# Designing a minibinder against a DUF413 domain-containing protein

The target was a DUF413 domain-containing protein from Gammaproteobacteria.

Target sequence: MSEESFRFGQKRFFDDKNFPRGFSKSGEFTLSEAEILSLYGDTMLAFEAGQLEPETAEEKHFIKVLKHPNKANTKLEHVWVKYTKLTREPKKFHTLNSTSNKRVESVTYSESYNEEVA

Starting binder: SYMFREYLRIFREYYRRLRNVLSEWMLDAPRIIIRVIRRLAEVPMSEEEMQEEKALLKMFLRNYLRLLREAYREKGNEDIREHIRVTEELIRRL

All structures and outcomes here came from computational predictions evaluated at the interface, and none was measured.

## Helices 2 and 3 and the ends of the target chain

The first round tried R38→K in binder helix 2, which was predicted to leave complex formation about where the starting design had it. The arginine only grazed target A118, and the lysine kept the positive charge without finding a lasting partner. Contacts from binder D28 to target R12 and binder R39 to target L31 also lapsed, at no evident cost. The starting sequence remained the working design.

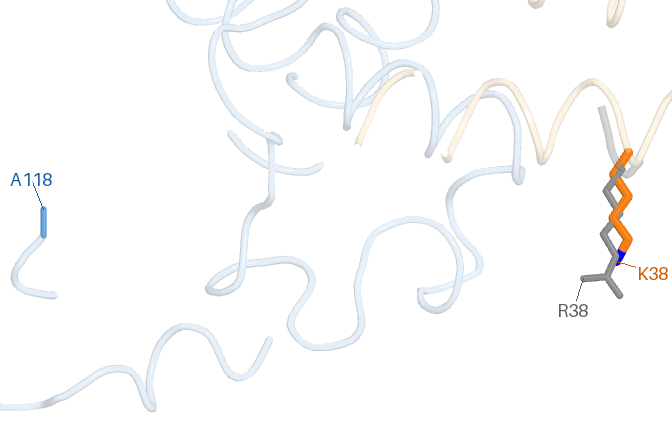
R38→K near target A118, with the old side chain in gray, the new one in orange and the target in blue. Dashes in these pictures mark polar contacts in a single prediction; the text goes by what most predictions agree on, which may be fewer bonds.

With N63→I in helix 3, the binder was expected to hold the target far more weakly than the working design did. The asparagine had rested against target E4, R7 and F8, hydrogen bonding to Y40 and to the backbone of F6 and F8. The variant could not be placed reliably on the target. Isoleucine's side chain cannot make those bonds, and its branched shape may have fitted poorly so near the target backbone.

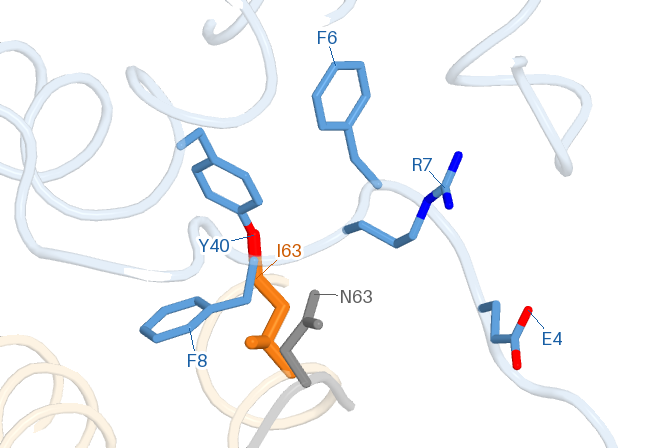
N63→I with target E4, F6, R7, F8 and Y40.

At the same position, N63→K produced a large predicted loss in binding. Again no trustworthy bound arrangement emerged. Lysine can donate hydrogen bonds, but it is long and charged, so polarity alone apparently did not satisfy this spot.

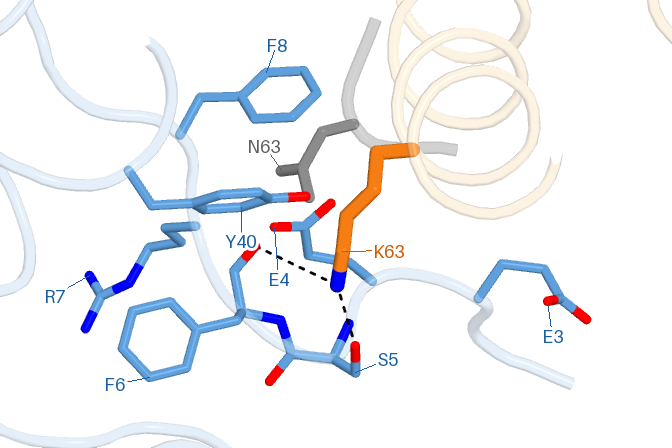
N63→K beside target residues E3 through F8 and Y40.

## The binder's surface and the target helix around E35

Relative to the working design, R5→E/E49→R seemed to favor complex formation in the predictions, and the pair was carried forward. Neither position, in helices 1 and 3 respectively, touched the target consistently before or after. The contacts therefore did not explain the gain, and neither charge reversal could be credited alone.

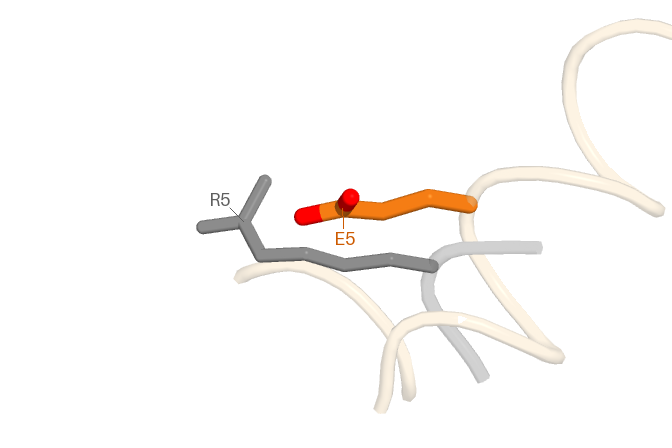
R5→E, with no target residue near enough to draw.

The R39→M variant, in helix 2, was expected to bind much more weakly than the new working design. The arginine had leaned on target L31 and formed a salt bridge with E35, and methionine did neither. Binder R35 picked up contact with target E35, but binder D28, L56 and F60 lost their contacts with target R12, S32 and E35, respectively. The charge pair probably helped hold the surrounding interface in place.

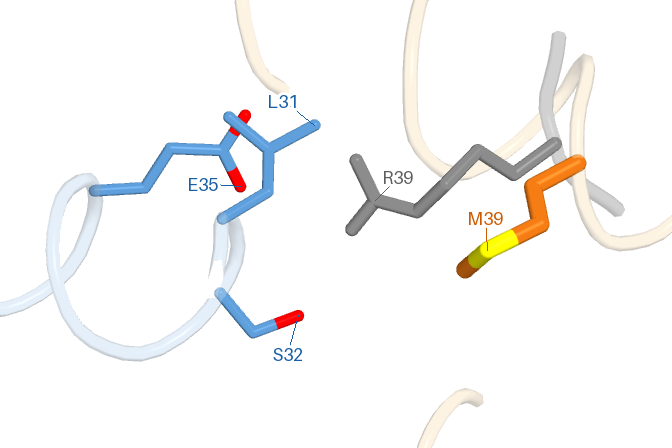
R39→M with target L31, S32 and E35.

Introduced together, R12→M/M59→L produced a steep loss in computed binding. Binder R12, in helix 1, had only brushed target A118, and its replacement had no regular contact. In helix 3, leucine at 59 lay against target Y40 as methionine had. These small differences did not account for so large a drop, and either change could have caused it.

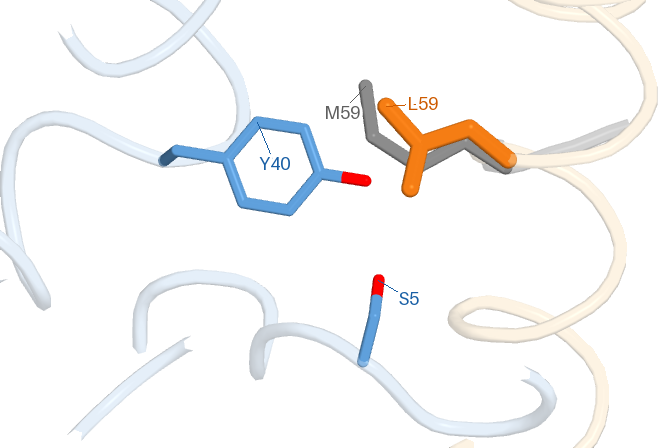
M59→L with target S5 and Y40.

The next round, E53→H/L56→F in helix 3, was predicted to strongly disfavor complex formation. Binder L56 had nestled against target S32 and I36, while E53 just reached S32. The variant had no dependable placement on the target. A phenyl ring may have been too bulky for the leucine's space, although the histidine could also have contributed.

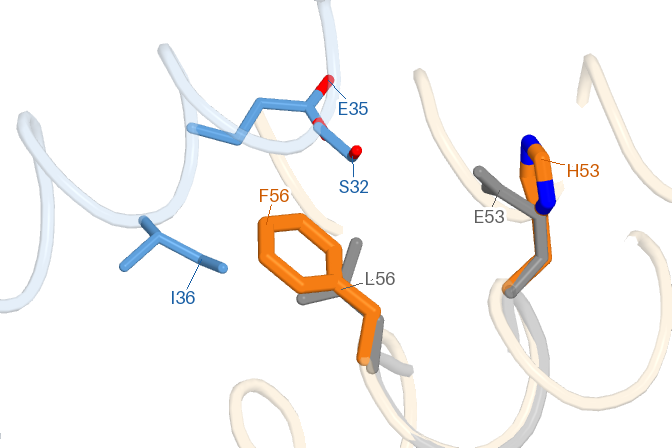
E53→H/L56→F laid onto the earlier design's pose, with target S32, E35 and I36.

With R35→F/L67→V, weaker binding was expected than for the working design. In helix 2, binder R35 traded salt bridges to target E35 and E115 for a nonpolar contact with L31. In helix 3, the shorter valine hardly reached target F8, where leucine had rested. Binder R38 gained a salt bridge to target E116, and binder R66 left target E4. Both the lost charge and the looser packing were plausible causes.

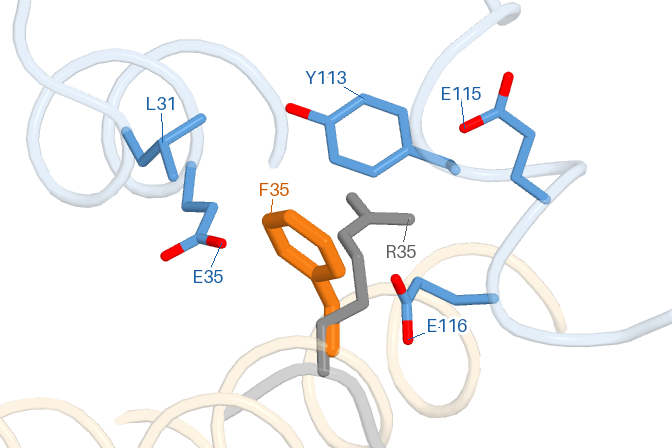
R35→F with target L31, E35, Y113, E115 and E116.

On its own, R35→I produced a loss in predicted binding. The same salt bridges disappeared, and the isoleucine settled against target S112 and Y113, while binder M59 gained contact with target I36. Together with the previous round, this suggested that position 35 was better served by a positive charge facing the glutamates than by a hydrophobic group.

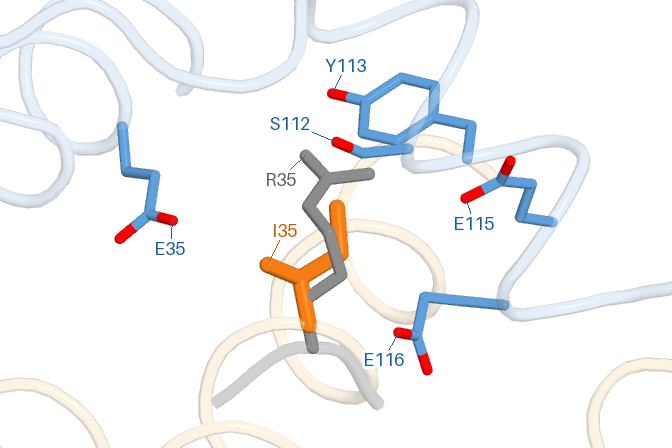
R35→I with target E35, S112, Y113, E115 and E116.

## Around target F8, L39 and Y40

Relative to the working design, N63→P was predicted to favor complex formation, and it was kept. The asparagine's hydrogen bonds to target F6 and Y40 gave way to a proline ring lying against F8 and Y40. Binder M59 now touched target I36 and hydrogen bonded to Y40 through its backbone, and binder Y64 reached target F8. Binder D28 and R66 lost contact with target R12 and E4.

The asparagine's hydrogen bonds were thus replaceable. Proline is compact and lacks a backbone NH, so it may have freed the carbonyl of binder M59, one turn earlier, to accept a bond from target Y40. Neither isoleucine nor lysine would offer that.

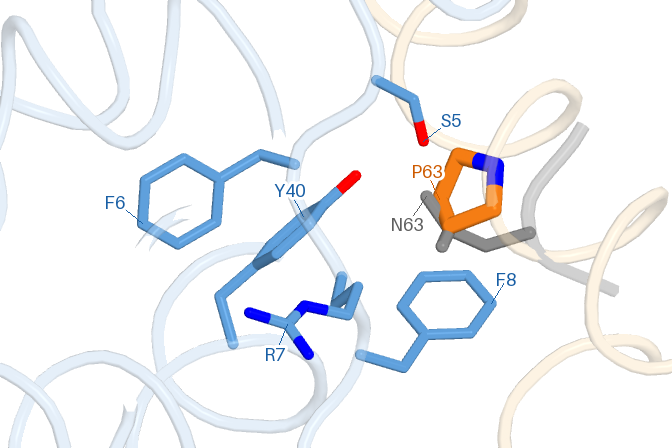
N63→P with target S5, F6, R7, F8 and Y40.

The I32→L variant, in helix 2, was expected to bind less tightly than the updated working design. Both side chains sat against target E35 and L39, so the contacts gave no clear explanation. Isoleucine's branching may simply have matched that surface better.

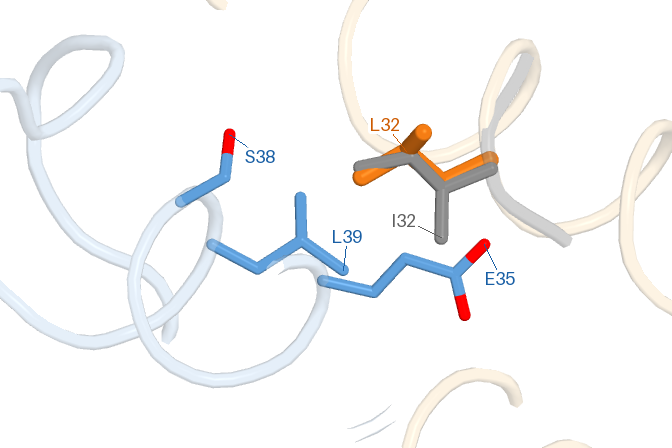
I32→L with target E35, S38 and L39.

Also in helix 2, P30→M produced a gain in modelled binding and joined the working design. Neither residue had a persistent target contact, and a salt bridge from binder D28 to target R12 was lost, so the benefit was presumably indirect. Proline disrupts helical hydrogen bonding, and replacing it here may have steadied the helix that presents binder I32, R35 and R39.

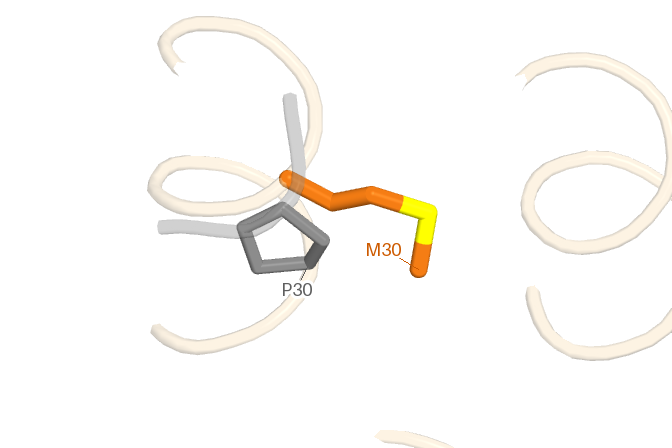
P30→M, with no target residue within drawing range.

In helix 3, L56→N/F60→R seemed, by prediction, to disfavor complex formation severely. Asparagine gave up the leucine's contacts with target S32 and I36. Binder F60 had spanned target E35, I36, L39 and Y40, whereas arginine touched L39 and formed a salt bridge with E35. Binder P63 also slipped off target Y40, while binder D28 regained its bridge to target R12. The added charge pairs apparently could not replace hydrophobic packing, though the two changes were not tested separately.

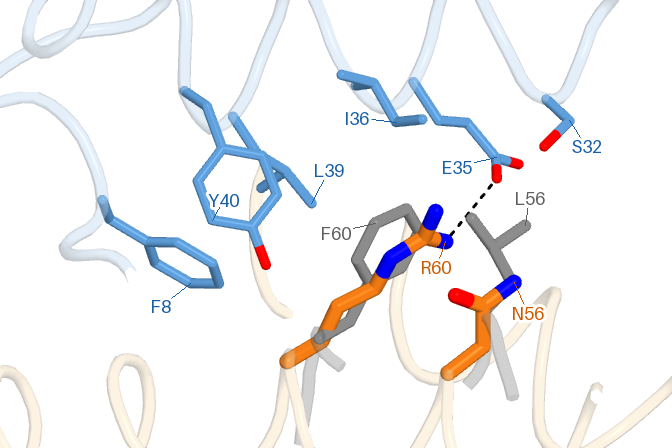
L56→N/F60→R with target F8, S32, E35, I36, L39 and Y40.

## The interface rim and beyond

The A29→I/V43→E variant was expected to bind about as tightly as the working design and was not adopted. In helix 2, isoleucine made fuller contact with target F8 and L39, which alanine had only skimmed, while loop position 43 had no stable target partner either way. Binder W25 lost target F8 and binder P63 lost target Y40, so the new packing may merely have offset the old.

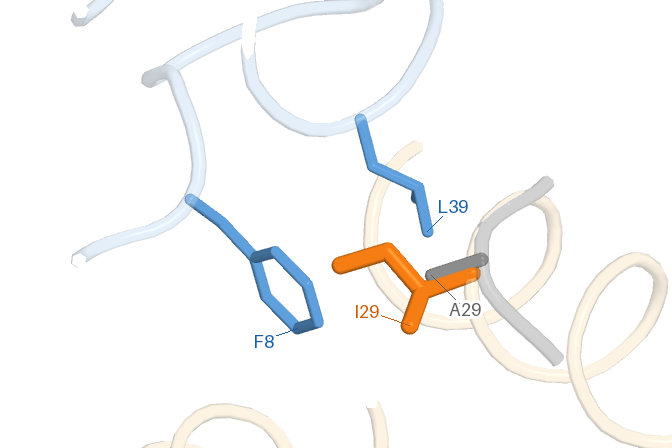
A29→I with target F8 and L39.

In helix 3, R62→S produced no appreciable shift in predicted binding, and the arginine stayed. A glancing contact with target S2 and S5 became an equally faint one with E3, suggesting that this side chain contributed little.

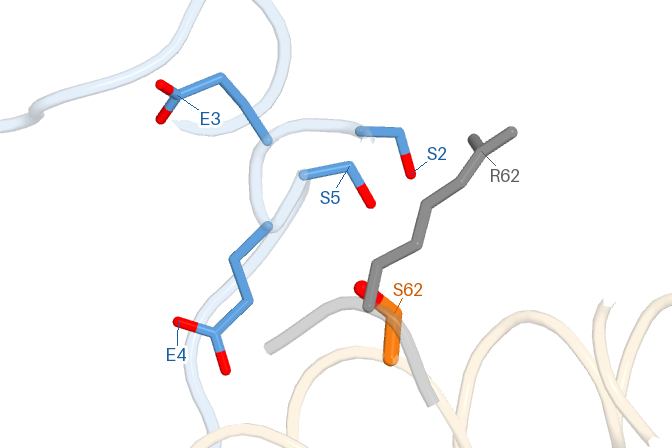
R62→S with target S2, E3, E4 and S5.

Relative to the working design, V36→R in helix 2 appeared to leave modelled complex formation unaffected, and it was not retained. Valine had scarcely met target E35, whereas arginine formed a salt bridge with it and touched S32. However, binder R39 lost its own bridge to that glutamate, and binder L56 lost target S32. Although binder R35 and P63 gained contacts with target L31 and R7, the new arginine seemed mostly to take over its neighbors' jobs.

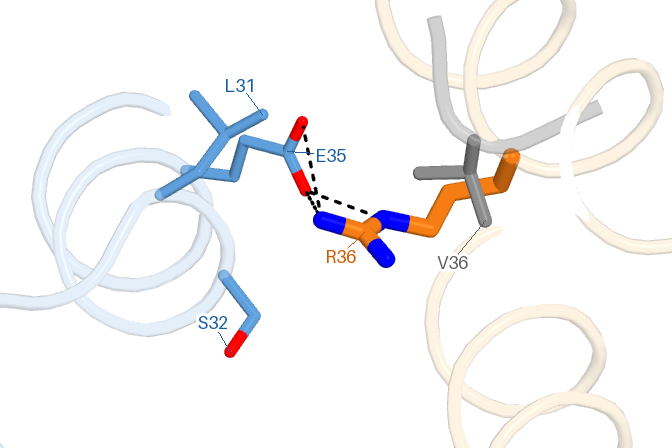
V36→R with target L31, S32 and E35.

With R85→E in helix 4, binding was expected to be about as tight as before, and the working design stood. Neither side chain engaged the target, consistent with a position that tolerated either charge.

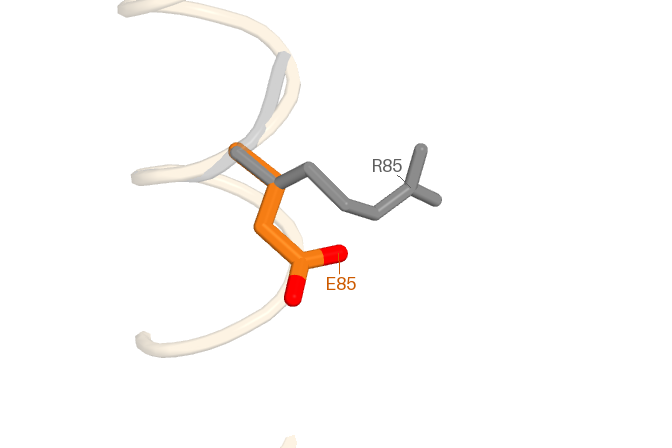
R85→E, with no target residue close enough to show.

## The whole interface

The best design carried R5→E/P30→M/E49→R/N63→P. It was predicted to bind far better than the starting binder, with a confidently modelled interface.

Final sequence: SYMFEEYLRIFREYYRRLRNVLSEWMLDAMRIIIRVIRRLAEVPMSEERMQEEKALLKMFLRPYLRLLREAYREKGNEDIREHIRVTEELIRRL

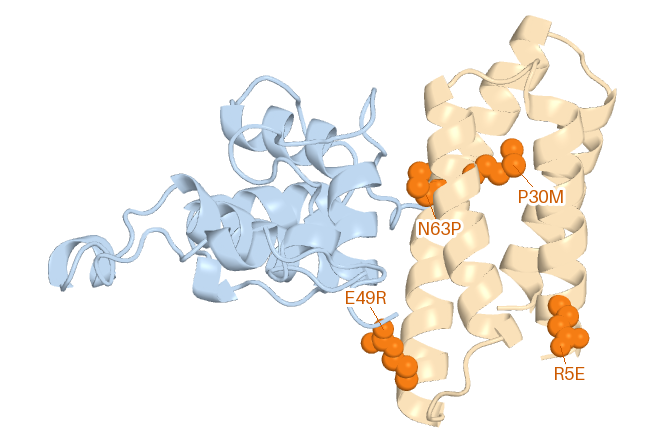
The final complex, with the target in pale blue, the binder in pale orange and side chains that differ from the start as orange spheres.

The predictions favored hydrophobic coverage of target F8, I36, L39 and Y40. Binder helix 3 supplied aliphatic L56, M59 and L67, aromatic F60 and Y64, and compact P63, with the backbone of M59 hydrogen bonding to target Y40. From helix 2, branched I32 met target E35 and L39. The large aromatic W25, never itself varied, lay along target F8 through R12 and L39 and hydrogen bonded to the backbone of G9.

Beside that patch, the predictions favored positive charge facing target E35, provided by binder R35 and R39. They also preferred methionine to proline at binder position 30, away from direct contact. They disfavored hydrophobic replacements for those arginines, isoleucine or lysine at 63, leucine at 32, and the paired changes that disturbed L56, M59, F60 or L67. Extra contacts at the rim brought no predicted gain when existing ones were lost in exchange.